Antibody Fv variants against the ribosomal silencing factor RsfS

The binder, an antibody Fv, covers a broad surface of the ribosomal silencing factor RsfS from Pyramidobacter. That surface spans an exposed, largely nonpolar loop, a sheet bearing both charged and aromatic side chains, and a hydrophobic helical stretch. All complexes described here are modelled, and all binding outcomes are predictions drawn from them, not measurements.

Target sequence: MNENTHKIQEELVSALLDKRALDVLSMDVGAVTPLADGFIVASGNSDVHMSALVNAVTDCLDRLRADYRVEGAMSSQWTLIDAGDLVIHIFSVKAREFYKVERLWGDVPVQRYESRD

Starting design: VH: EVQLLESGGGLVQPGGSLRLSCAASGFTISSQWMSWVRQAPGKGLEWVSSISRVEDGTYYADSVKGRFTISRDNSKNTLYLQMNSLRAEDTAVYYCARWTREGKFSGSTTMVWGQGTTVTVSS VL: QAVLTQPASLSASPGASASLTCTLRSGFNIYFIAIYWYQQKPGSPPQYLLRYSTFSDKQQGSGVPSRFSGSKDASANAGILLISGLQSEDEADYYCMIFLQGREVFGGGTKLTVL

Here is the predicted structure of the unmutated complex.
Amino acid sequence: MNENTHKIQEELVSALLDKRALDVLSMDVGAVTPLADGFIVASGNSDVHMSALVNAVTDCLDRLRADYRVEGAMSSQWTLIDAGDLVIHIFSVKAREFYKVERLWGDVPVQRYESRD
Amino acid sequence: EVQLLESGGGLVQPGGSLRLSCAASGFTISSQWMSWVRQAPGKGLEWVSSISRVEDGTYYADSVKGRFTISRDNSKNTLYLQMNSLRAEDTAVYYCARWTREGKFSGSTTMVWGQGTTVTVSS
Amino acid sequence: QAVLTQPASLSASPGASASLTCTLRSGFNIYFIAIYWYQQKPGSPPQYLLRYSTFSDKQQGSGVPSRFSGSKDASANAGILLISGLQSEDEADYYCMIFLQGREVFGGGTKLTVL
């Protein structure tokens, strides 16, 4: 993952933590998939919280002048923000537990972040 | 024009070795996810091996692990498949493939194929 | 124990529709996995048809008619290739493919016959 993409990933994680996202992790996936360089996964505890997390991500990407596409914004379970080299997944707590989606990407190094109070 | 041109196929006896080449033009193979996919006569498609975009991680199908080695030479812009201890079931057309993004987004990523080179393992 | 399962053959009449399934084994959820579809005619390499990703995001290959479309059946854990208005030139082998944990996984293929 190049230095600029890593910086964007760090800013996105910080934005999610500032909005009290749950179970935040990041993955450097360029070695295990052709689809992206990095993933970010986070959970929200309500529809309103998930919307706030999505807005935190898109506001950050807008500020950085990054192109992105949002999928599933009306979903109560899962929203995906595709920013090309980075893909951000926002889940409900229930959907995160049920689907175990991080297993799809294999045995990659995962950085986990503590929730902010 | 982007092209993948496979070569190095041929007739070889069981237990023998062969090196396939895939010459790339129109792009630089460094930091590209590339793969070999094969098809035995009258059979389906089988993934063989991949080399990752970063740190040159390598992946192999269980059927070839320990016998085949994927590599690339960036100075020659060429992907290789070294095939050792060949068996009759390795008889196939071998395709070189490149993963590429056809737009801005991760969802636009797809695989593009070469025309293939034929390997026949027979006594 | 195949990861992806496709029926070996399917027949349909000209002008009808064919629905080709690609079922992912239990333990993974097809809903979150992009599915790639390829068409292969005798003596030719496979040709990319389309991709159907985790939502309605889809990409049609260059020159592929709009009568080819992709979808998913989450309850069956399956990807679906729909070919409407079948023509005789649609007679071919069809493969699905997914990318999973560093591996490219192909289905066994379906031979479509147009009668």

Numbering is sequential along each chain and follows no antibody scheme. Binder residues are marked heavy or light, and all others belong to the target.

The first candidate is heavy Phe105Leu + light Phe32Tyr. Heavy Phe105, in CDR-H3, lies against target Asp67, Tyr68, Arg69 and Asp82, while light Phe32, in CDR-L1, meets Trp78, Phe91, Tyr99 and Val101. The variant is predicted to bind about as well as the starting design, which remains the running best. The leucine keeps the same partners and the tyrosine loses only Val101, suggesting that both sites accept a conservative replacement.

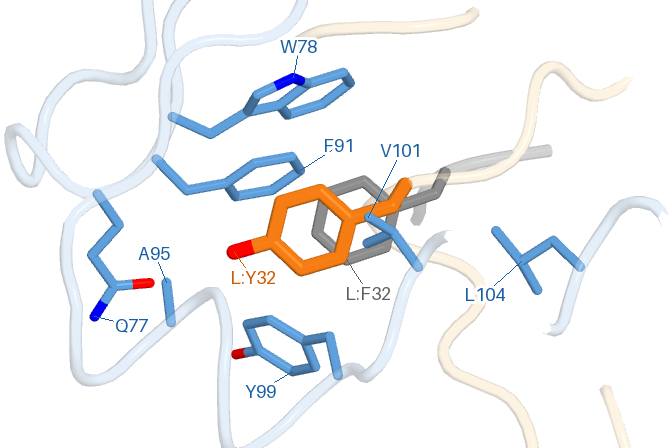
Light Phe32Tyr is shown with the old side chain gray, the new one orange, and target residues including Trp78, Phe91 and Tyr99 blue. Only one of the repeated predictions is pictured each time, with dashes for its possible hydrogen bonds; the discussion ignores those that don't recur across predictions.

Heavy Phe105Asn + light Phe55Asp replaces the same CDR-H3 ring and a CDR-L2 residue with no stable contact. Predicted affinity falls sharply. The asparagine only grazes target Arg69 and Asp82, and neighboring heavy Ser106 loses its hydrogen bond to the Leu35 backbone. A small polar amide probably cannot supply the packing that phenylalanine or leucine does, although the added negative charge may also matter.

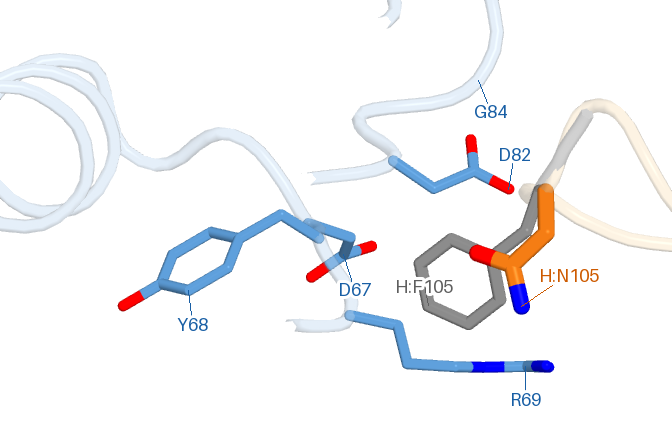
Heavy Phe105Asn is shown beside target Asp67, Tyr68, Arg69 and Asp82.

Heavy Trp33Ser + heavy Phe105Val + heavy Thr109Phe alters that site again, along with the CDR-H1 tryptophan covering target Ala31 to Pro34 and the CDR-H3 threonine touching Leu35. Given these changes, the variant is expected to fall far short of the running best. It cannot be placed reliably on the target, so no contacts are available to explain the loss or assign it to one change.

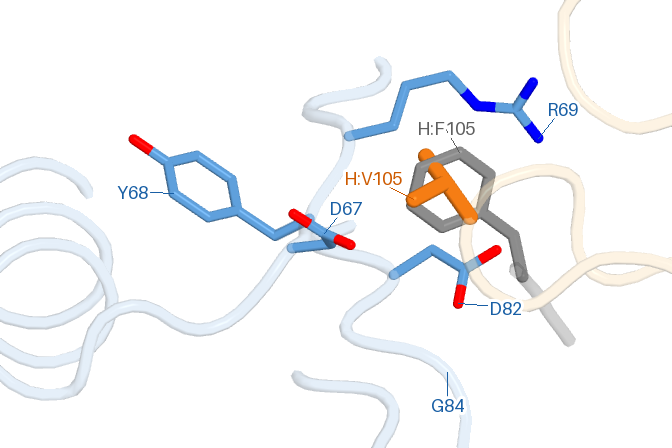
Heavy Phe105Val is shown with target Asp67, Tyr68, Arg69 and Asp82.

In heavy Gly57Ser + light Asn29Tyr + light Ser53Tyr, only the CDR-L1 asparagine starts with a steady partner, target Tyr99. Owing to these changes, the complex is predicted to strengthen, and the candidate becomes the running best. Light Tyr29 rests on Phe98 and Tyr99, light Tyr53 reaches from CDR-L2 to Trp78 and Leu80, and heavy Ser57 in CDR-H2 brushes Ala31. The larger rings plausibly bury more hydrophobic surface, though no change is tested alone.

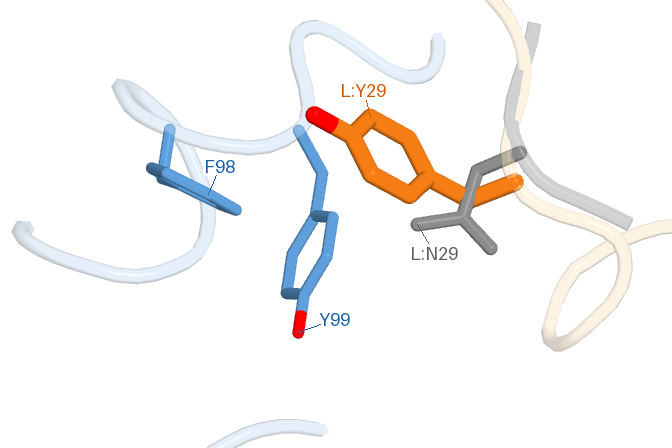
Light Asn29Tyr is shown beside target Phe98 and Tyr99.

Light Phe55Trp + light Ser56Phe enlarges two CDR-L2 residues, of which only the serine engages the target, through a hydrogen bond to Glu71. The modelled variant behaves as an equivalent binder and is not retained. The tryptophan finds no steady partner, and the new phenylalanine trades the bond for glancing contact with Gly72 and Ala73. Aromatic bulk seems to find little to cover here.

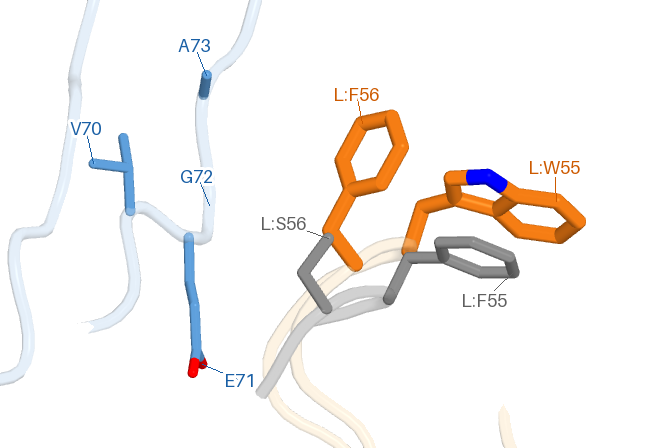
Light Phe55Trp + light Ser56Phe is shown with target Val70 to Ala73.

Heavy Trp33Leu + heavy Gly107Ser changes the ring over the target loop and a CDR-H3 glycine whose backbone bonds to Asp82. Predicted affinity stays level, and the running best stands. The leucine retains only Thr33, and the serine skims Arg69 and Asp82. Some nearby hydrogen bonds are lost, but heavy Arg53 gains contacts with Gly30 and Thr33, which may compensate.

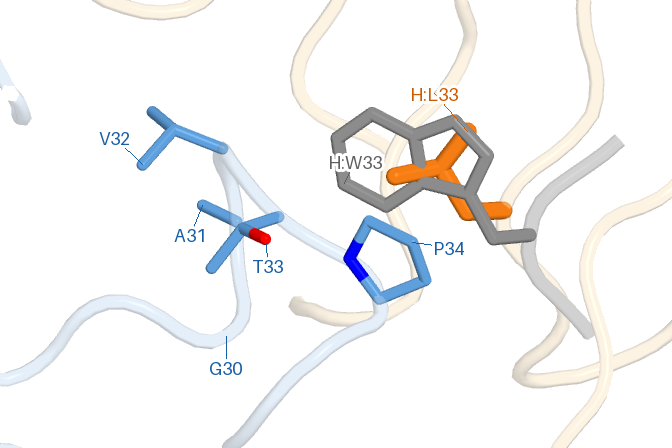
Heavy Trp33Leu is shown along target Gly30 to Pro34.

Heavy Val54Phe + heavy Thr109Leu + light Asp57Asn replaces residues touching target Gly30 and Leu35, respectively, and a CDR-L2 aspartate that forms a salt bridge with Arg69 close to Asp82. Given these changes, the variant is expected to match the running best, which is kept. The phenylalanine adds Asp37, the leucine adds Pro34, and the asparagine lies against Glu71. Losing the salt bridge may be offset by relief of repulsion from Asp82 or by the added packing.

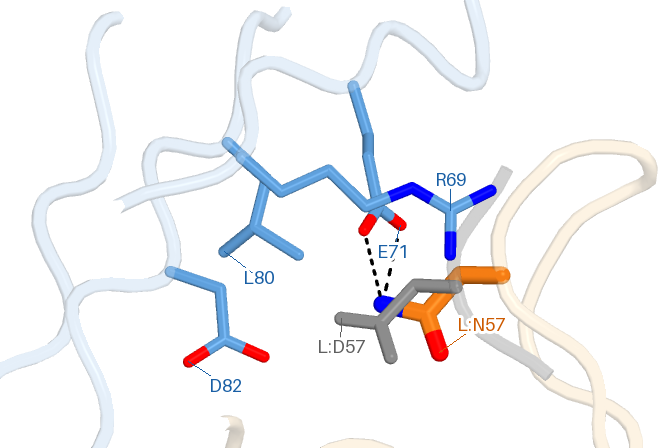
Light Asp57Asn is shown with target Arg69, Glu71, Leu80 and Asp82.

Light Thr54His + light Ser56Arg alters a CDR-L2 threonine resting on target Trp78 and the serine bonded to Glu71. With this pair, the modelled complex holds about as firmly as before, and neither change is kept. The histidine hydrogen-bonds to Glu71 and Asp82, and the arginine backbone to Arg69. However, light Tyr53 leaves Trp78 and light Asp57 loses its salt bridge, so gains and losses may cancel.

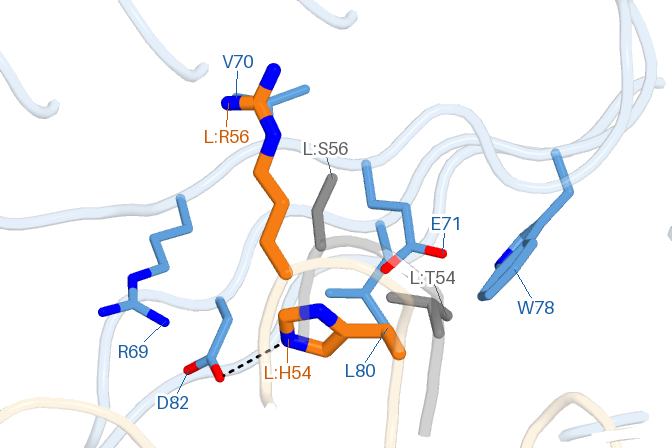
Light Thr54His + light Ser56Arg is shown with target Arg69, Glu71, Trp78 and Asp82.

Heavy Glu102Ser + light Tyr31Gln replaces a CDR-H3 glutamate with no lasting contact and a CDR-L1 tyrosine lying on target Trp78. The variant is predicted to be an improved binder and becomes the running best. The serine also lacks a partner, and the glutamine only brushes Trp78 and Tyr99, so direct contacts do not explain the gain. Elsewhere, some contacts lapse while light Tyr36 meets Leu35, light Thr54 bonds to Glu71 and heavy Ser106 gains a bond to Asp82. This resettling may help, as may removing a negative charge from a loop facing acidic residues.

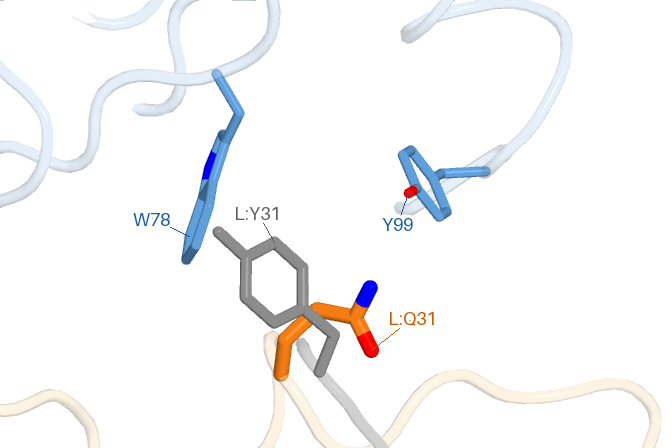
Light Tyr31Gln is shown beside target Trp78 and Tyr99.

Heavy Arg101His + light Tyr29Thr + light Phe55Tyr changes the CDR-H3 arginine paired with target Asp85, the tyrosine on Phe98 and Tyr99, and a ring grazing Glu71. Computed affinity goes down. The histidine, shorter and mostly neutral, loses the salt bridge, the threonine loses Phe98, and light Tyr55 stays peripheral. Either lost contact could account for the decline.

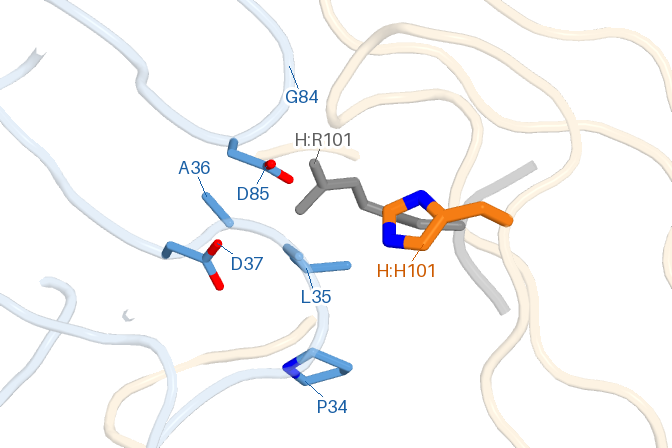
Heavy Arg101His is shown with target Pro34, Leu35, Gly84 and Asp85.

Heavy Lys104Arg + light Asp57Asn involves a CDR-H3 lysine that both lies against target Asp67 and pairs with its charge, and the aspartate now touching Asp82. Given this pair, the variant is expected to bind less well than the running best. The arginine keeps the salt bridge without the packing, the asparagine shifts to Glu71, and the contacts recently gained by light Tyr36, light Thr54 and heavy Ser106 disappear as some older ones return. Light Asp57Asn appeared earlier in a neutral candidate, which casts suspicion on the arginine, but the backgrounds differ.

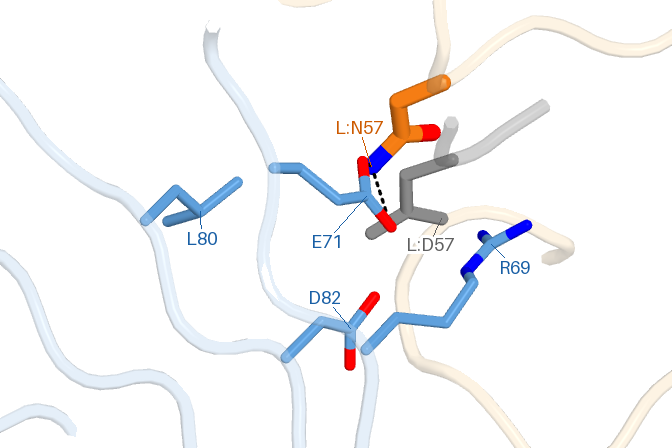
Light Asp57Asn is shown near target Arg69, Glu71 and Asp82.

Light Ser56Gln + light Phe99Leu + light Gln101Phe replaces the serine now bonded along target Arg69 to Glu71 and two CDR-L3 residues. The phenylalanine covers Pro34 and Leu35, and the glutamine bonds to the backbone of Arg103 and Leu104. With these changes, the predicted strength of the complex is about the same, and the running best stands. Light Gln56 makes only faint contact, light Leu99 keeps its partners, and light Phe101 settles among residues including Val29, Phe39 and Trp105. Hydrophobic burial may make up for the lost hydrogen bonds.

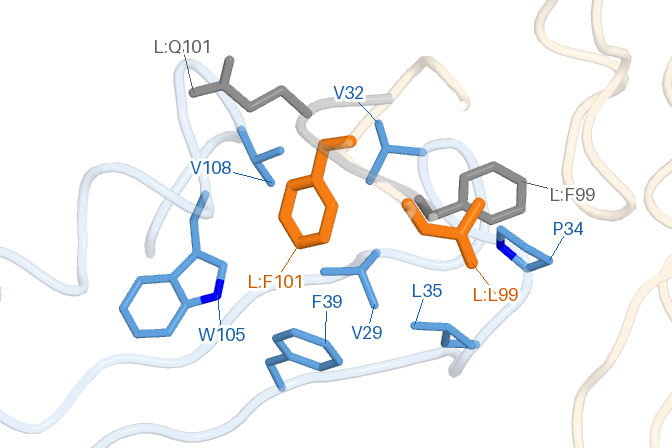
Light Phe99Leu + light Gln101Phe is shown with target Val29, Pro34, Leu35, Phe39 and Trp105.

Heavy Phe105Asn + light Ile33Trp changes the ring on target Tyr68, Arg69 and Asp82 and a CDR-L1 isoleucine on Leu104. The modelled variant behaves as a weaker binder. The tryptophan adds Trp105, but light Gln101 loses its bond to Arg103, and the asparagine again sits loosely. This second decline with asparagine supports a need for nonpolar bulk at heavy position 105, although neither candidate isolates it.

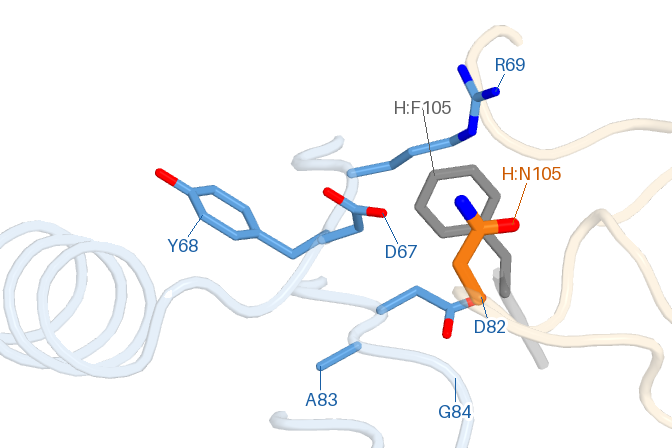
Heavy Phe105Asn is shown with target Tyr68, Arg69 and Asp82 to Gly84.

Heavy Trp33Tyr + heavy Arg53Asp + heavy Gly107Ser alters the ring over the target loop, the CDR-H2 arginine paired with Asp37, and a glycine now without a steady partner. Predicted affinity is essentially flat, and the changes are not kept. The tyrosine covers Val32 to Pro34 and bonds to the Val32 backbone, while the serine bonds to Arg69. The charge reversal removes the Asp37 salt bridge, which appears either dispensable or balanced by the new bonds.

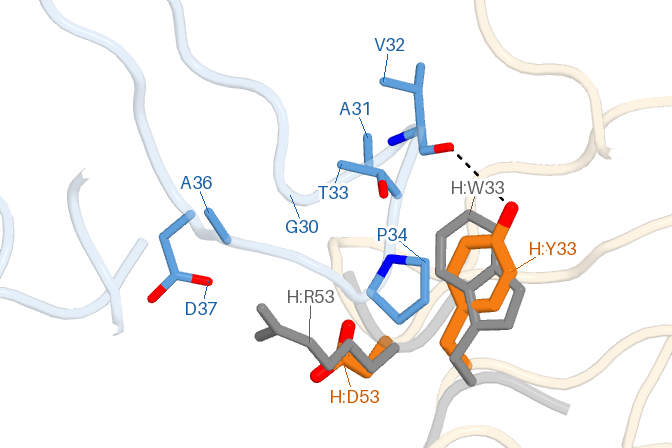
Heavy Trp33Tyr + heavy Arg53Asp is shown with target Gly30 to Pro34 and Asp37.

Light Tyr29Met + light Tyr53Leu + light Phe99Tyr replaces the rings on target Phe98 and Tyr99, on Leu80, and on Pro34 and Leu35, respectively. Given these changes, the variant is expected to fall short of the running best in binding. The methionine and leucine keep the same partners, while the new tyrosine bonds to the Val32 backbone and exchanges Leu35 for Thr33. Aliphatic chains may fit less well than flat rings, or the added hydroxyl may draw light Tyr99 away from a useful nonpolar contact.

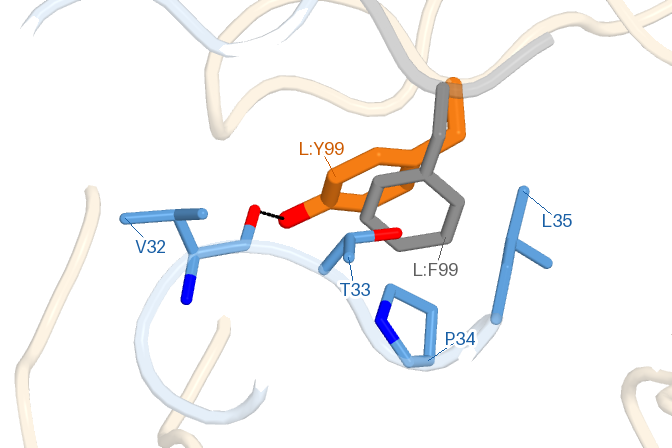
Light Phe99Tyr is shown along target Val32 to Leu35.

The best design overall carries heavy Gly57Ser + heavy Glu102Ser + light Asn29Tyr + light Tyr31Gln + light Ser53Tyr. It is predicted to bind far better than the starting design, with a confidently modelled interface.

Final design: VH: EVQLLESGGGLVQPGGSLRLSCAASGFTISSQWMSWVRQAPGKGLEWVSSISRVEDSTYYADSVKGRFTISRDNSKNTLYLQMNSLRAEDTAVYYCARWTRSGKFSGSTTMVWGQGTTVTVSS VL: QAVLTQPASLSASPGASASLTCTLRSGFYIQFIAIYWYQQKPGSPPQYLLRYYTFSDKQQGSGVPSRFSGSKDASANAGILLISGLQSEDEADYYCMIFLQGREVFGGGTKLTVL

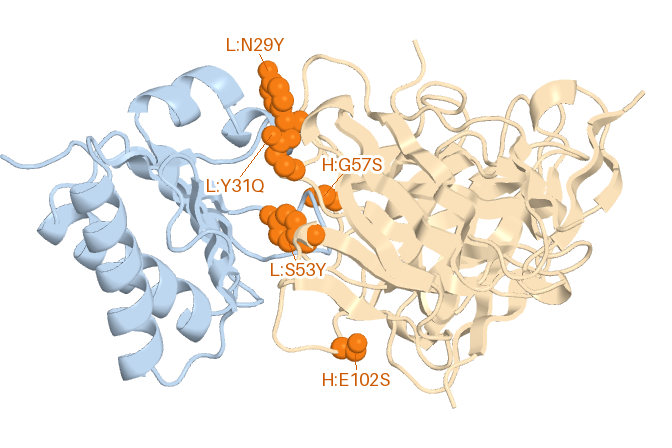
The final complex is shown with the target pale blue, the binder pale orange and the side chains that differ from the start as orange spheres.

Against this target, the predictions favor hydrophobic cover with polar contacts around it. In the light chain, that means tyrosines at positions 29 and 53 against target Phe98, Tyr99 and Leu80, an aromatic ring at light 32 beside Trp78 and Phe91, and phenylalanine or leucine at light 99 over Pro34 and Leu35. In the heavy chain, they favor phenylalanine or leucine at 105, arginine at 101 for target Asp85, and lysine at 104 for target Asp67. Heavy 33 accepts tryptophan, tyrosine or leucine, and heavy Ser102 and light Gln31 are favored together for uncertain reasons.

The predictions argue against asparagine at heavy 105, against shrinking heavy 33 and 105 while placing a ring at heavy 109, and against giving up light Tyr29. Extra bulk at light 55 and 56 brings no predicted benefit. Because every candidate combines changes, each single-position preference remains an inference.